# Editing a nanobody against a conserved plasmid protein from Treponema primitia

Target sequence: MGYEIRFLDSALEDVDSIIVYLSQFYPSTPQKFLDALERCTVNLKNNPVMYALYPDNPAFRRVVLSDYLVFYKVDEEKSLVEIYRILHGSRNLSQNIPEQGSQ

Starting nanobody: QVQLVESGGGLVQAGGSLRLSCAASGSISSINLMGWYRQAPGKQRELVATITSRGIASYADSVKGRFTISRDNAKNTVYLQMNSLKPEDTAVYYCRHPDLGSTSLSSYWGQGTQVTVSS

Structure prediction before any mutation:
């Protein structure tokens, strides 16, 4: 019995922004991103702990998709993977994902 | 759960025009990016054009200036206006819809429509 996936609204908005940005390049660029994200969701349904904990905030796990990072949490009670954010690796992650040990 | 139906293909003389349609039906979550692909006999399927949810279009170099992709959100339909057609545009044309919702991301393809451009 596998996990279900949920994209939070913030992650859906992230995808839309990424698609718009990538569309300025080749037409294949946003399609390749979506293909990678789809494969990522299949992997997460089958093995939600496949990817490493995010060191700065271990409440999250992190997947690397090319230049983008997918941040998610696993709810074992509900058998649910919640995808919170999808961010470019160059962004200031502390502003978007709280760091462990801050303050 | 999403069905895509292409139409508008056919036989046309070089220099002519065709308009392809791709109608999406079923349980559609979000239309973030629609694309047209084509596959000529003996060739790999290639991306022709894409259009984002915000209407931003992008084109393969081989069709720029001749093809125009557009969308009618009320009808869940994407169009490909093909002008100045050449024999090398002969292919089966497929539409693709990656449907992203809060609980799923799934990619759907149409059955294809044949475009044949005679010299």
């Amino acid at each position: 019995m596998g996990y279900e996936i949920r994209f939070l609204d913030s992650a859906l908005e992230d995808v839309d922004s990424i698609i718009v940005y990538l569309s300025q390049f080749y037409p294949s660029t946003p399609q390749k991103f979506l293909d990678a994200l789809e494969r990522c969701t299949v992997n997460l349904k089958n093995n939600p702990v496949m990817y490493a904990l995010y060191p700065d905030n271990p409440a999250f796990r992190r997947v690397v998709l090319s230049d983008y990072l997918v941040f998610y949490k696993v709810d074992e009670e509900k058998s649910l993977v919640e995808i919170y954010r999808i961010l470019h690796g160059s962004r200031n992650l502390s502003q978007n994902i709280p760091e462990q040990g801050s303050q | 759960q999403v069905q895509l139906v292409e139409s508008g293909g056919g036989l046309v003389q070089a220099g002519g025009s065709l308009r392809l349609s791709c109608a999406a039906s079923g349980s559609i979550s979000s239309i973030n990016l629609m694309g047209w692909y084509r596959q000529a006999p003996g060739k790999q399927r290639e991306l022709v054009a894409t259009i984002t949810s915000r209407g931003i279009a992008s084109y393969a170099d081989s069709v720029k200036g001749r093809f125009t992709i557009s969308r009618d959100n009320a009808k869940n339909t994407v169009y490909l206006q093909m002008n100045s057609l050449k024999p090398e545009d002969t292919a089966v044309y497929y539409c693709r819809h990656p449907d992203l919702g809060s609980t799923s991301l799934s990619s759907y393809w149409g059955q294809g429509t044949q475009v044949t451009v005679s010299s």

The site on this conserved plasmid protein runs from a strand around Phe7, along a helix bearing Asp16, Ile19 and Val20, through a loop at Pro27, to a helix bearing Gln31, Leu34, Asp35 and Glu38. Numbering is sequential along each chain, without an antibody scheme. Structures and effects on binding are all computed, not measured.

## Design 1

The edits p.Arg96Ser and p.Thr103Asp fall in CDR3. Arg96 lies against target Gln31 and forms a salt bridge with Asp35, while Thr103 grazes target Ile5. The design ranks far lower than the start, with no reliable pose. Losing the salt bridge is a plausible cause, though the added acid may contribute.

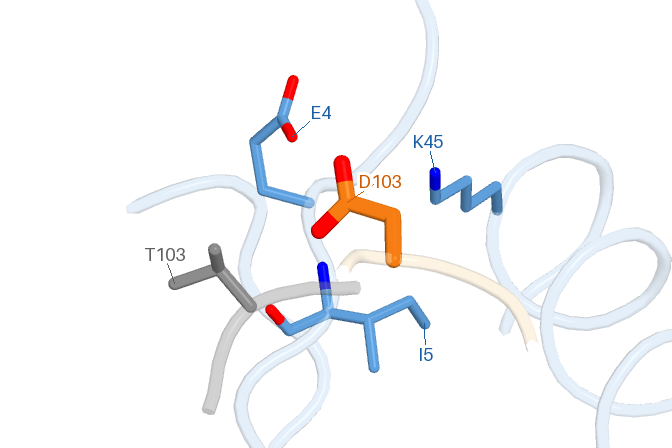
Binder edit p.Thr103Asp, overlaid on the earlier pose near target Glu4, Ile5 and Lys45, with the old side chain gray, the new one orange and the target blue. Dashes in these pictures mark polar contacts in a single prediction; only those that persist from model to model count as bonds in the text.

## Design 2

Here p.Arg54Lys changes a CDR2 residue that pairs with target Asp16 and rests on Val20, and p.Ser107Arg changes a CDR3 residue that brushes target Glu38. Predicted affinity is much lower, and the binder's placement is uncertain. Lysine keeps the charge but lacks arginine's broad hydrogen-bonding group, and the new arginine may be too bulky.

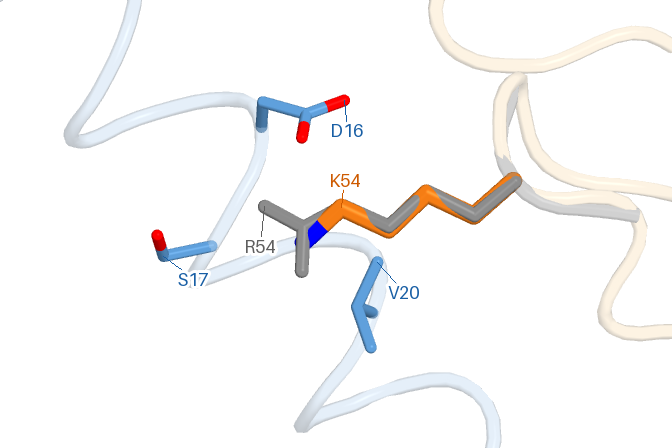
Binder edit p.Arg54Lys, overlaid on the earlier pose near target Asp16 and Val20.

## Design 3

This design combines p.Gly35Ala in CDR1, where glycine has no steady target contact, with p.Tyr59Met in CDR2, where tyrosine skims target Pro27. It ranks far worse, without a dependable pose. The contacts do not explain why; either residue may support the nanobody's own structure.

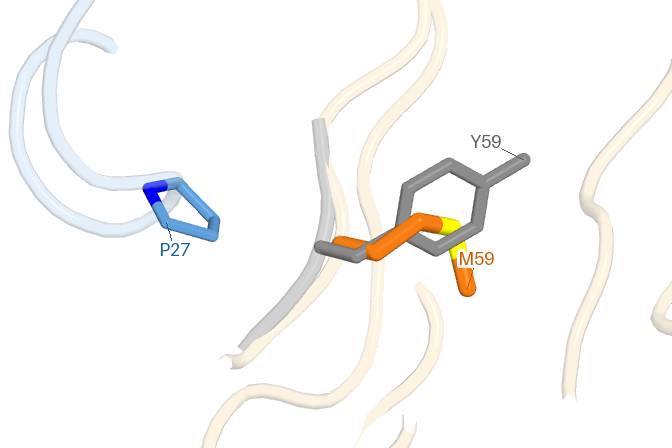
Binder edit p.Tyr59Met, overlaid on the earlier pose near target Pro27.

## Design 4

CDR3 receives p.Gly101Ser, p.Ser102Arg and p.Ser107Thr. Gly101 grazes target Phe7 and Leu12, Ser102 bonds backbone to backbone with Phe7, and Ser107 brushes Glu38. The result ranks higher and becomes the best design so far, carrying all three edits forward.

Arg102 keeps the backbone bond, lies along target Arg6 and forms a salt bridge with Asp9. Thr107 hydrogen-bonds to target Glu38, while Ser101 remains peripheral. Pairing with these acids probably helps, though no edit is isolated.

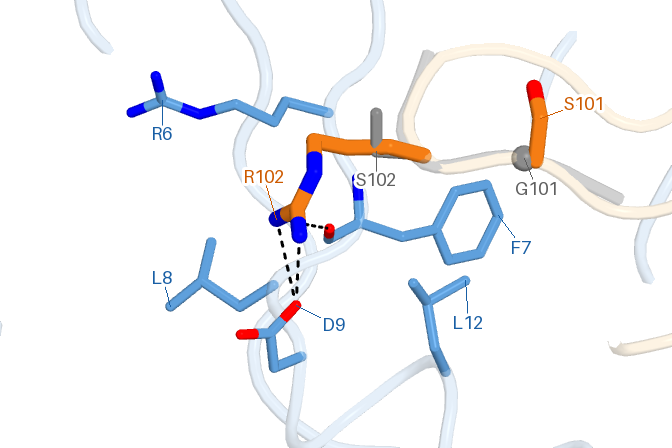
Binder edits p.Ser102Arg and p.Gly101Ser with target Arg6, Phe7, Asp9 and Leu12.

## Design 5

With p.Arg102Ala comes p.Leu105Pro, also in CDR3. Arg102 engages target Arg6, Phe7 and Asp9, and Leu105 covers Leu34, Leu37 and Glu38. This design is far inferior by the score.

Ala102 retains only the Arg6 contact, and Pro105 shifts to target Phe7. Binder Leu100 loses target Leu12, although binder Tyr37 gains a hydrogen bond to Gln31. Proline's constrained backbone may reshape the loop just as its salt bridge disappears.

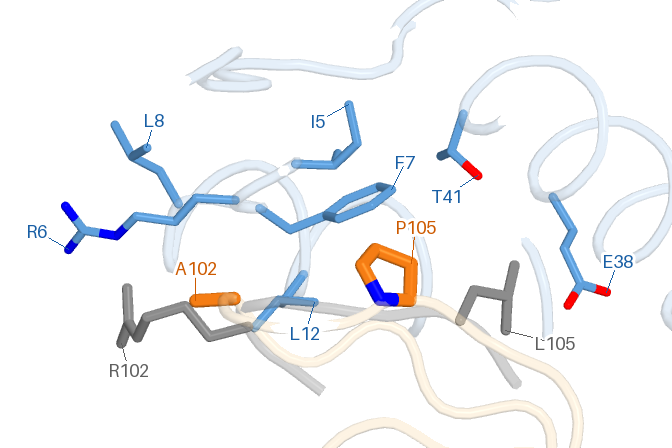
Binder edits p.Arg102Ala and p.Leu105Pro with target Arg6, Phe7, Leu12 and Glu38.

## Design 6

The edits are p.Thr50Ser and p.Ser53Arg in CDR2, plus p.Leu105Asp. Thr50 now touches target Gln31, Ser53 grazes Asp16, and Leu105 covers Leu34, Leu37 and Glu38. The design ranks much lower, and no convincing complex emerges. Aspartate seems poorly suited to a leucine patch bordered by an acid, but the CDR2 edits may share responsibility.

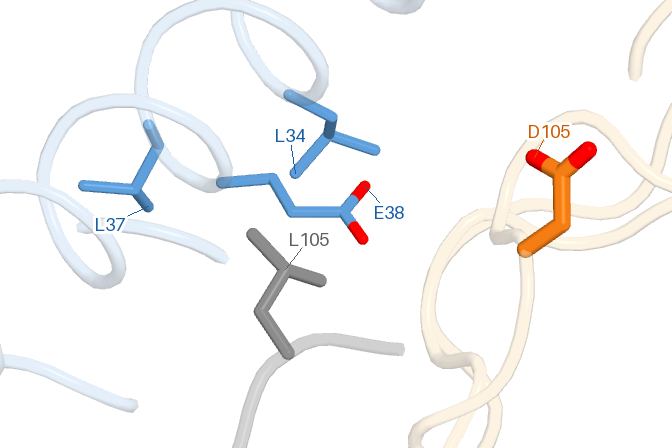
Binder edit p.Leu105Asp, overlaid on the earlier pose near target Leu34, Leu37 and Glu38.

## Design 7

In CDR2, p.Ser58Lys replaces a serine that touches target Pro27 and hydrogen-bonds to the backbone of Ser23 and Phe25. In CDR3, p.Leu100Arg replaces a leucine nestled against target Phe7, Leu12 and Val15. Predicted affinity is far lower, with the pose unresolved. Long, charged side chains probably suit neither a close backbone approach nor a hydrophobic patch.

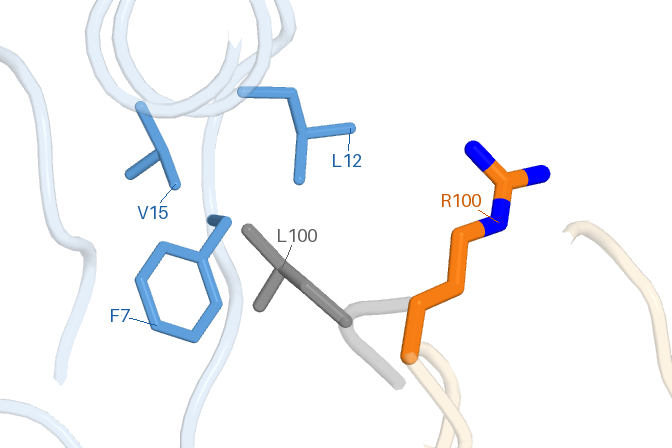
Binder edit p.Leu100Arg, overlaid on the earlier pose near target Phe7, Leu12 and Val15.

## Design 8

Next, p.Thr52Ile alters a CDR2 residue resting on target Ile19, and p.Leu105His alters the leucine over Leu34, Leu37 and Glu38. The pair ranks far worse. Ile52 moves to target Val20, and His105 turns to Ile5, Phe7 and Thr41. Abandoning the helical leucine patch is the likelier cost, although both contacts change.

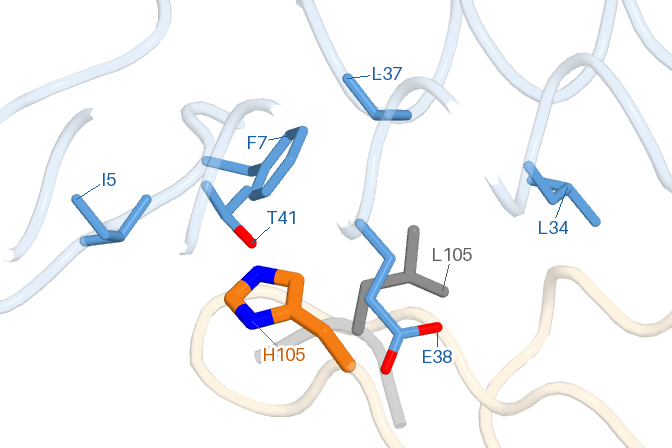
Binder edit p.Leu105His with target Ile5, Phe7, Leu34, Leu37, Glu38 and Thr41.

## Design 9

The edit p.Ala57Lys changes a CDR2 residue that skims target Ser23, and p.Thr107Arg replaces the threonine bonded to Glu38. By the score, the design is greatly inferior.

Lys57 finds no steady partner. Arg107 hydrogen-bonds to target Gln31, pairs with Asp35 and lies against Leu34 and Glu38. Binder Ser53 gains a bond to target Asp16, while binder Ile31 loses contact with it. The new contacts do not explain the drop, though Arg107 may compete with binder Arg96 for the same partners.

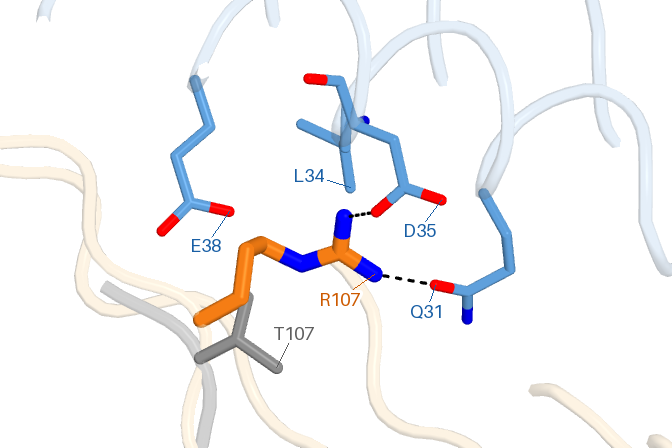
Binder edit p.Thr107Arg with target Gln31, Leu34, Asp35 and Glu38.

## Design 10

CDR2 takes p.Thr50Ile and p.Thr52Asn, at threonines that touch target Gln31 and Ile19 respectively. Predicted affinity is higher, and both edits join the best design so far.

Ile50 settles against target Pro27 and Pro30, while Asn52 touches Val20 and hydrogen-bonds to Ser23. Binder Asn32 and Ser53 gain bonds to target Asp16, as binder Ile31 leaves Leu12 and Asp16. A nonpolar side chain probably suits the proline rings, but the credit cannot be divided.

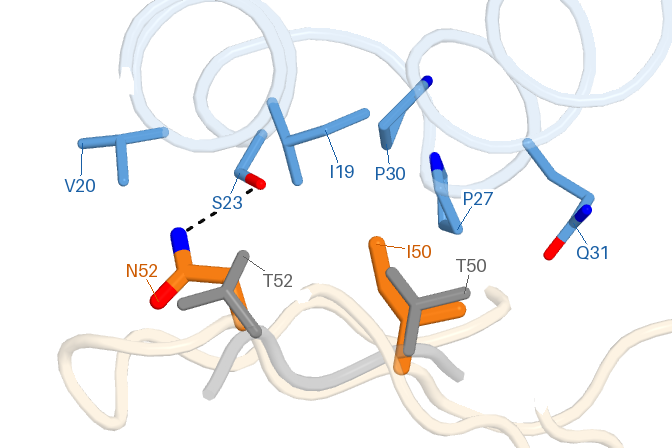
Binder edits p.Thr52Asn and p.Thr50Ile with target Val20, Ser23, Pro27 and Pro30.

## Design 11

Here p.Ser58Thr adds a methyl group beside target Pro27, and p.Ser104Asp changes a CDR3 residue that grazes Phe7. The design ranks far lower. Thr58 keeps Pro27 and bonds to the backbone of target Ser23, while Asp104 forms a salt bridge with target Lys45. These seemingly favorable contacts leave the loss unexplained.

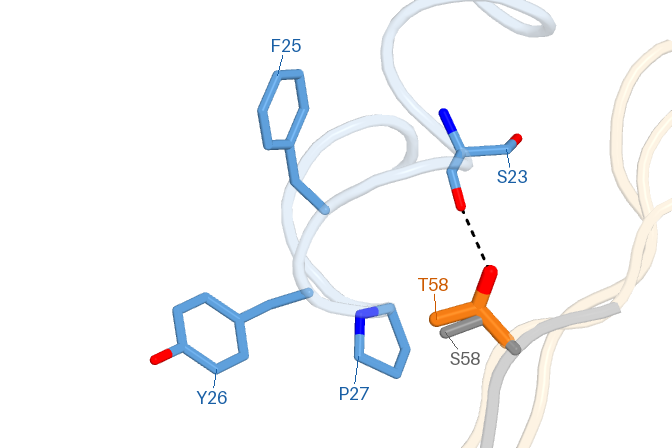
Binder edit p.Ser58Thr with target Ser23, Phe25 and Pro27.

## Design 12

CDR3 receives p.Leu100Phe, p.Ser101Leu and p.Thr107Asp. Leu100 sits against target Phe7, Leu12 and Val15, Ser101 brushes the same patch, and Thr107 bonds to Glu38 through backbone and side chain. The outcome ranks far worse and has no trustworthy pose. The larger residues may crowd the patch, and aspartate may repel Glu38.

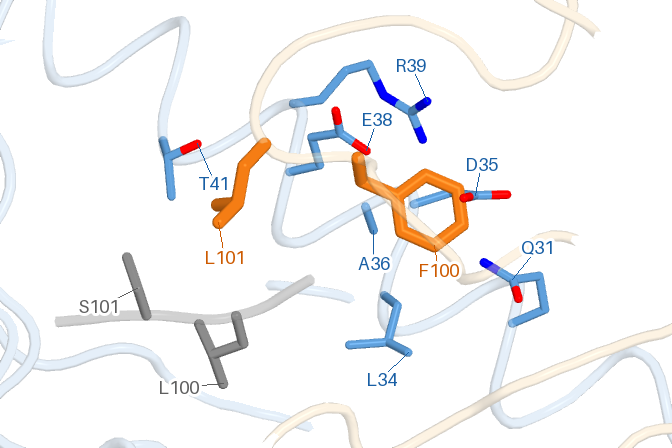
Binder edits p.Leu100Phe and p.Ser101Leu, overlaid on the earlier pose, with target Gln31, Leu34, Asp35 and Glu38.

## Design 13

This design joins p.Ile56Tyr, at a CDR2 residue skimming target Val20, with p.Pro98Thr, at a CDR3 residue resting on Leu34. It is superior by the score, so both edits pass into the best design so far.

Tyr56 lies against target Val20, and Thr98 keeps Leu34 while hydrogen-bonding to Gln31. Binder Ile31 regains target Leu12 and Asp16, and Asn52 trades Val20 for Ile19. Binder Asn32 loses its Asp16 bond, and Leu33 leaves Ile19. Better coverage of Val20 and threonine's hydroxyl could each contribute.

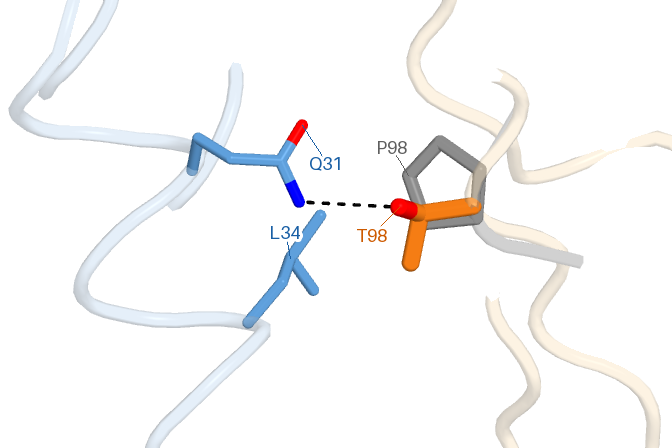
Binder edit p.Pro98Thr with target Gln31 and Leu34.

## Design 14

Aromatics enter through p.Arg102Tyr and p.Thr103Trp. Arg102 engages target Arg6, the Phe7 backbone and Asp9, while Thr103 grazes Ile5. The design ranks lower. Tyr102 keeps only the backbone-to-backbone bond, and Trp103 takes up the Arg6 contact. That packing apparently fails to make up for the salt bridge.

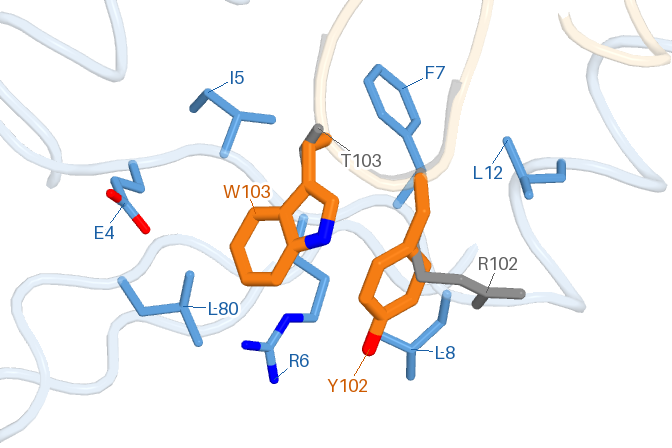
Binder edits p.Arg102Tyr and p.Thr103Trp with target Ile5, Arg6 and Phe7.

## Design 15

The edit p.Arg54Trp replaces the arginine meeting target Asp16 and Val20, and p.Ser106Asp changes a CDR3 residue brushing Glu38. Predicted affinity is lower. Trp54 keeps Val20 but offers Asp16 only a neutral hydrogen bond, and Asp106 stays peripheral. The lost charge pair, or an acid near Glu38, may account for the decline.

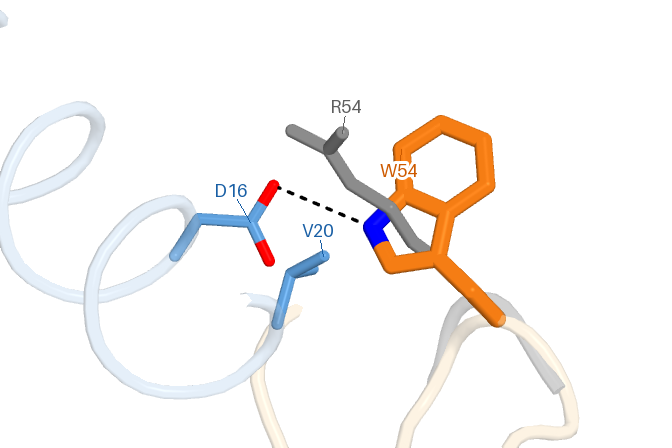
Binder edit p.Arg54Trp with target Asp16 and Val20.

## Design 16

The edits p.Thr98Leu, p.Leu100Tyr and p.Leu105Met span CDR3. Thr98 meets target Gln31 and Leu34, Leu100 meets Phe7, Leu12 and Val15, and Leu105 meets Leu37 and Glu38. The combination ranks much worse, with a doubtful pose. Shape probably matters as well as hydrophobicity here, and Leu98 has no hydroxyl to offer Gln31.

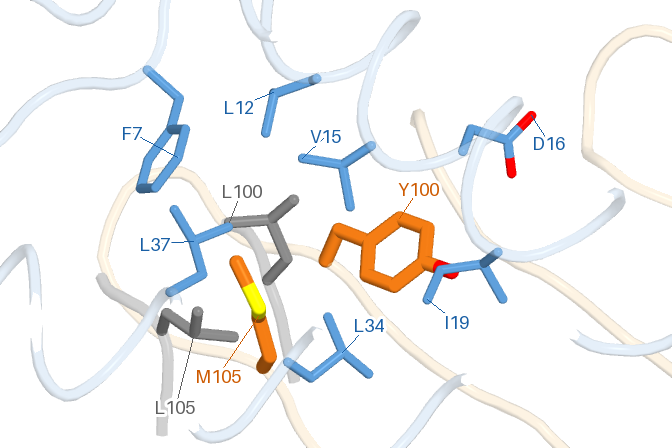
Binder edits p.Leu100Tyr and p.Leu105Met with target Phe7, Leu12, Val15, Leu34 and Leu37.

## Design 17

In CDR2, p.Ile50Tyr changes the residue on target Pro27 and Pro30, and p.Asn52Leu changes the one on Ile19. The design ranks about level and is not adopted.

Tyr50 keeps the prolines, reaches target Ser23 and bonds to the Pro27 backbone, while Leu52 covers Ile19 and Val20. Binder Leu33 loses target Gln31, and Arg102 loses a bond to the Phe7 backbone. This surface seems tolerant, with gains perhaps offset by losses.

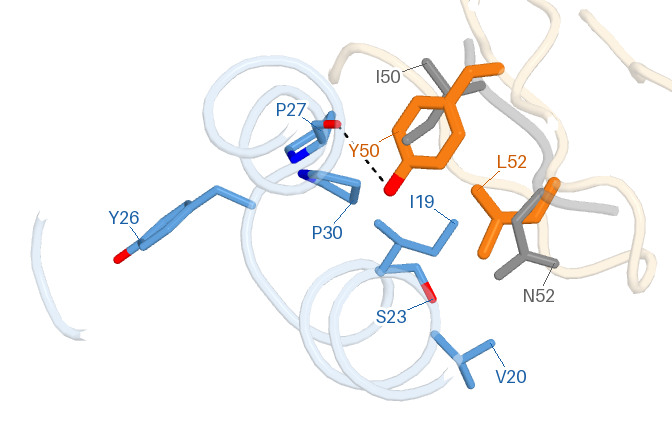
Binder edits p.Ile50Tyr and p.Asn52Leu with target Ile19, Val20, Ser23, Pro27 and Pro30.

## Design 18

With p.Arg96Lys, at the partner of target Gln31 and Asp35, comes p.Ser106Lys, at the fringe of Glu38. Predicted affinity is essentially unchanged, and the best design so far stands. Lys96 preserves the packing and salt bridge, while Lys106 remains marginal. Set beside the serine of design 1, this suggests that position 96 chiefly needs a long, positive side chain.

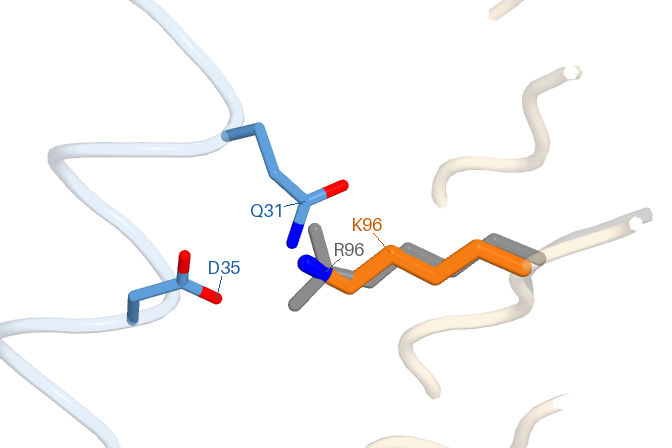
Binder edit p.Arg96Lys with target Gln31 and Asp35.

## Design 19

Here p.Tyr56Leu replaces the ring on target Val20, and p.Leu105Glu replaces the leucine against Leu37 and Glu38. The design is far inferior by the score. Leu56 keeps Val20, but Glu105 loses Leu37 and only grazes Glu38. Lost hydrophobic packing and repulsion between the acids are the likely reasons.

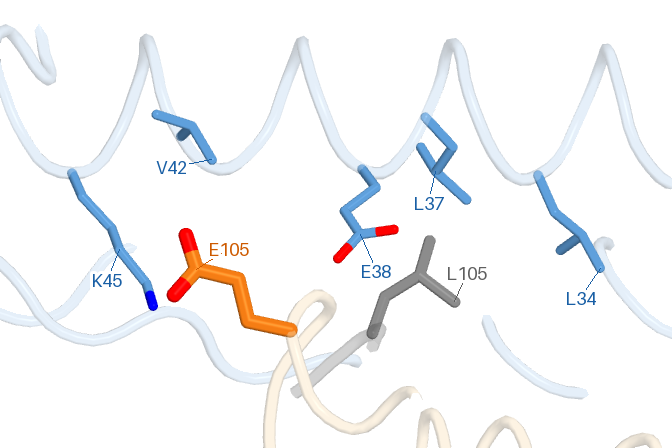
Binder edit p.Leu105Glu with target Leu34, Leu37 and Glu38.

## What the target wants

Design 13 is the overall best, ranking far higher than the start with a confidently predicted interface. It carries p.Thr50Ile, p.Thr52Asn, p.Ile56Tyr, p.Pro98Thr, p.Gly101Ser, p.Ser102Arg and p.Ser107Thr.

Final nanobody: QVQLVESGGGLVQAGGSLRLSCAASGSISSINLMGWYRQAPGKQRELVAIINSRGYASYADSVKGRFTISRDNAKNTVYLQMNSLKPEDTAVYYCRHTDLSRTSLSTYWGQGTQVTVSS

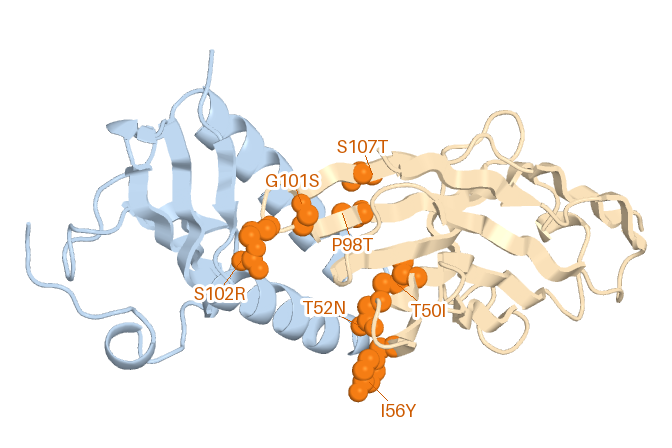
The whole final complex, with the target pale blue, the binder pale orange and side chains that differ from the start as orange spheres.

The predictions favor leucine at binder position 100, against target Phe7, Leu12 and Val15, and at 105, against Leu37 and Glu38. Every design replacing either ranks far lower, although always with other edits present. Binder Ile31, Leu33 and Leu47 supply further packing but are never varied.

Around this core, the predictions favor positive partners for the target's acids: arginine at binder position 54 for Asp16, arginine or lysine at 96 for Asp35, and arginine at 102 for Asp9, with its backbone bonded to Phe7. Small hydroxyl side chains suit the polar contacts, with binder Ser58 at the target loop, Thr98 at Gln31 and Thr107 at Glu38. CDR2 appears to allow some choice: isoleucine or tyrosine at 50 over the target prolines, and asparagine or leucine at 52 on Ile19, with tyrosine at 56 covering Val20.

The predictions disfavor acids near target Glu38, aromatic or charged replacements for binder Leu100, and long side chains at 107. An added salt bridge is no guarantee of higher predicted affinity, and since every edit comes with others, each positional preference remains an inference.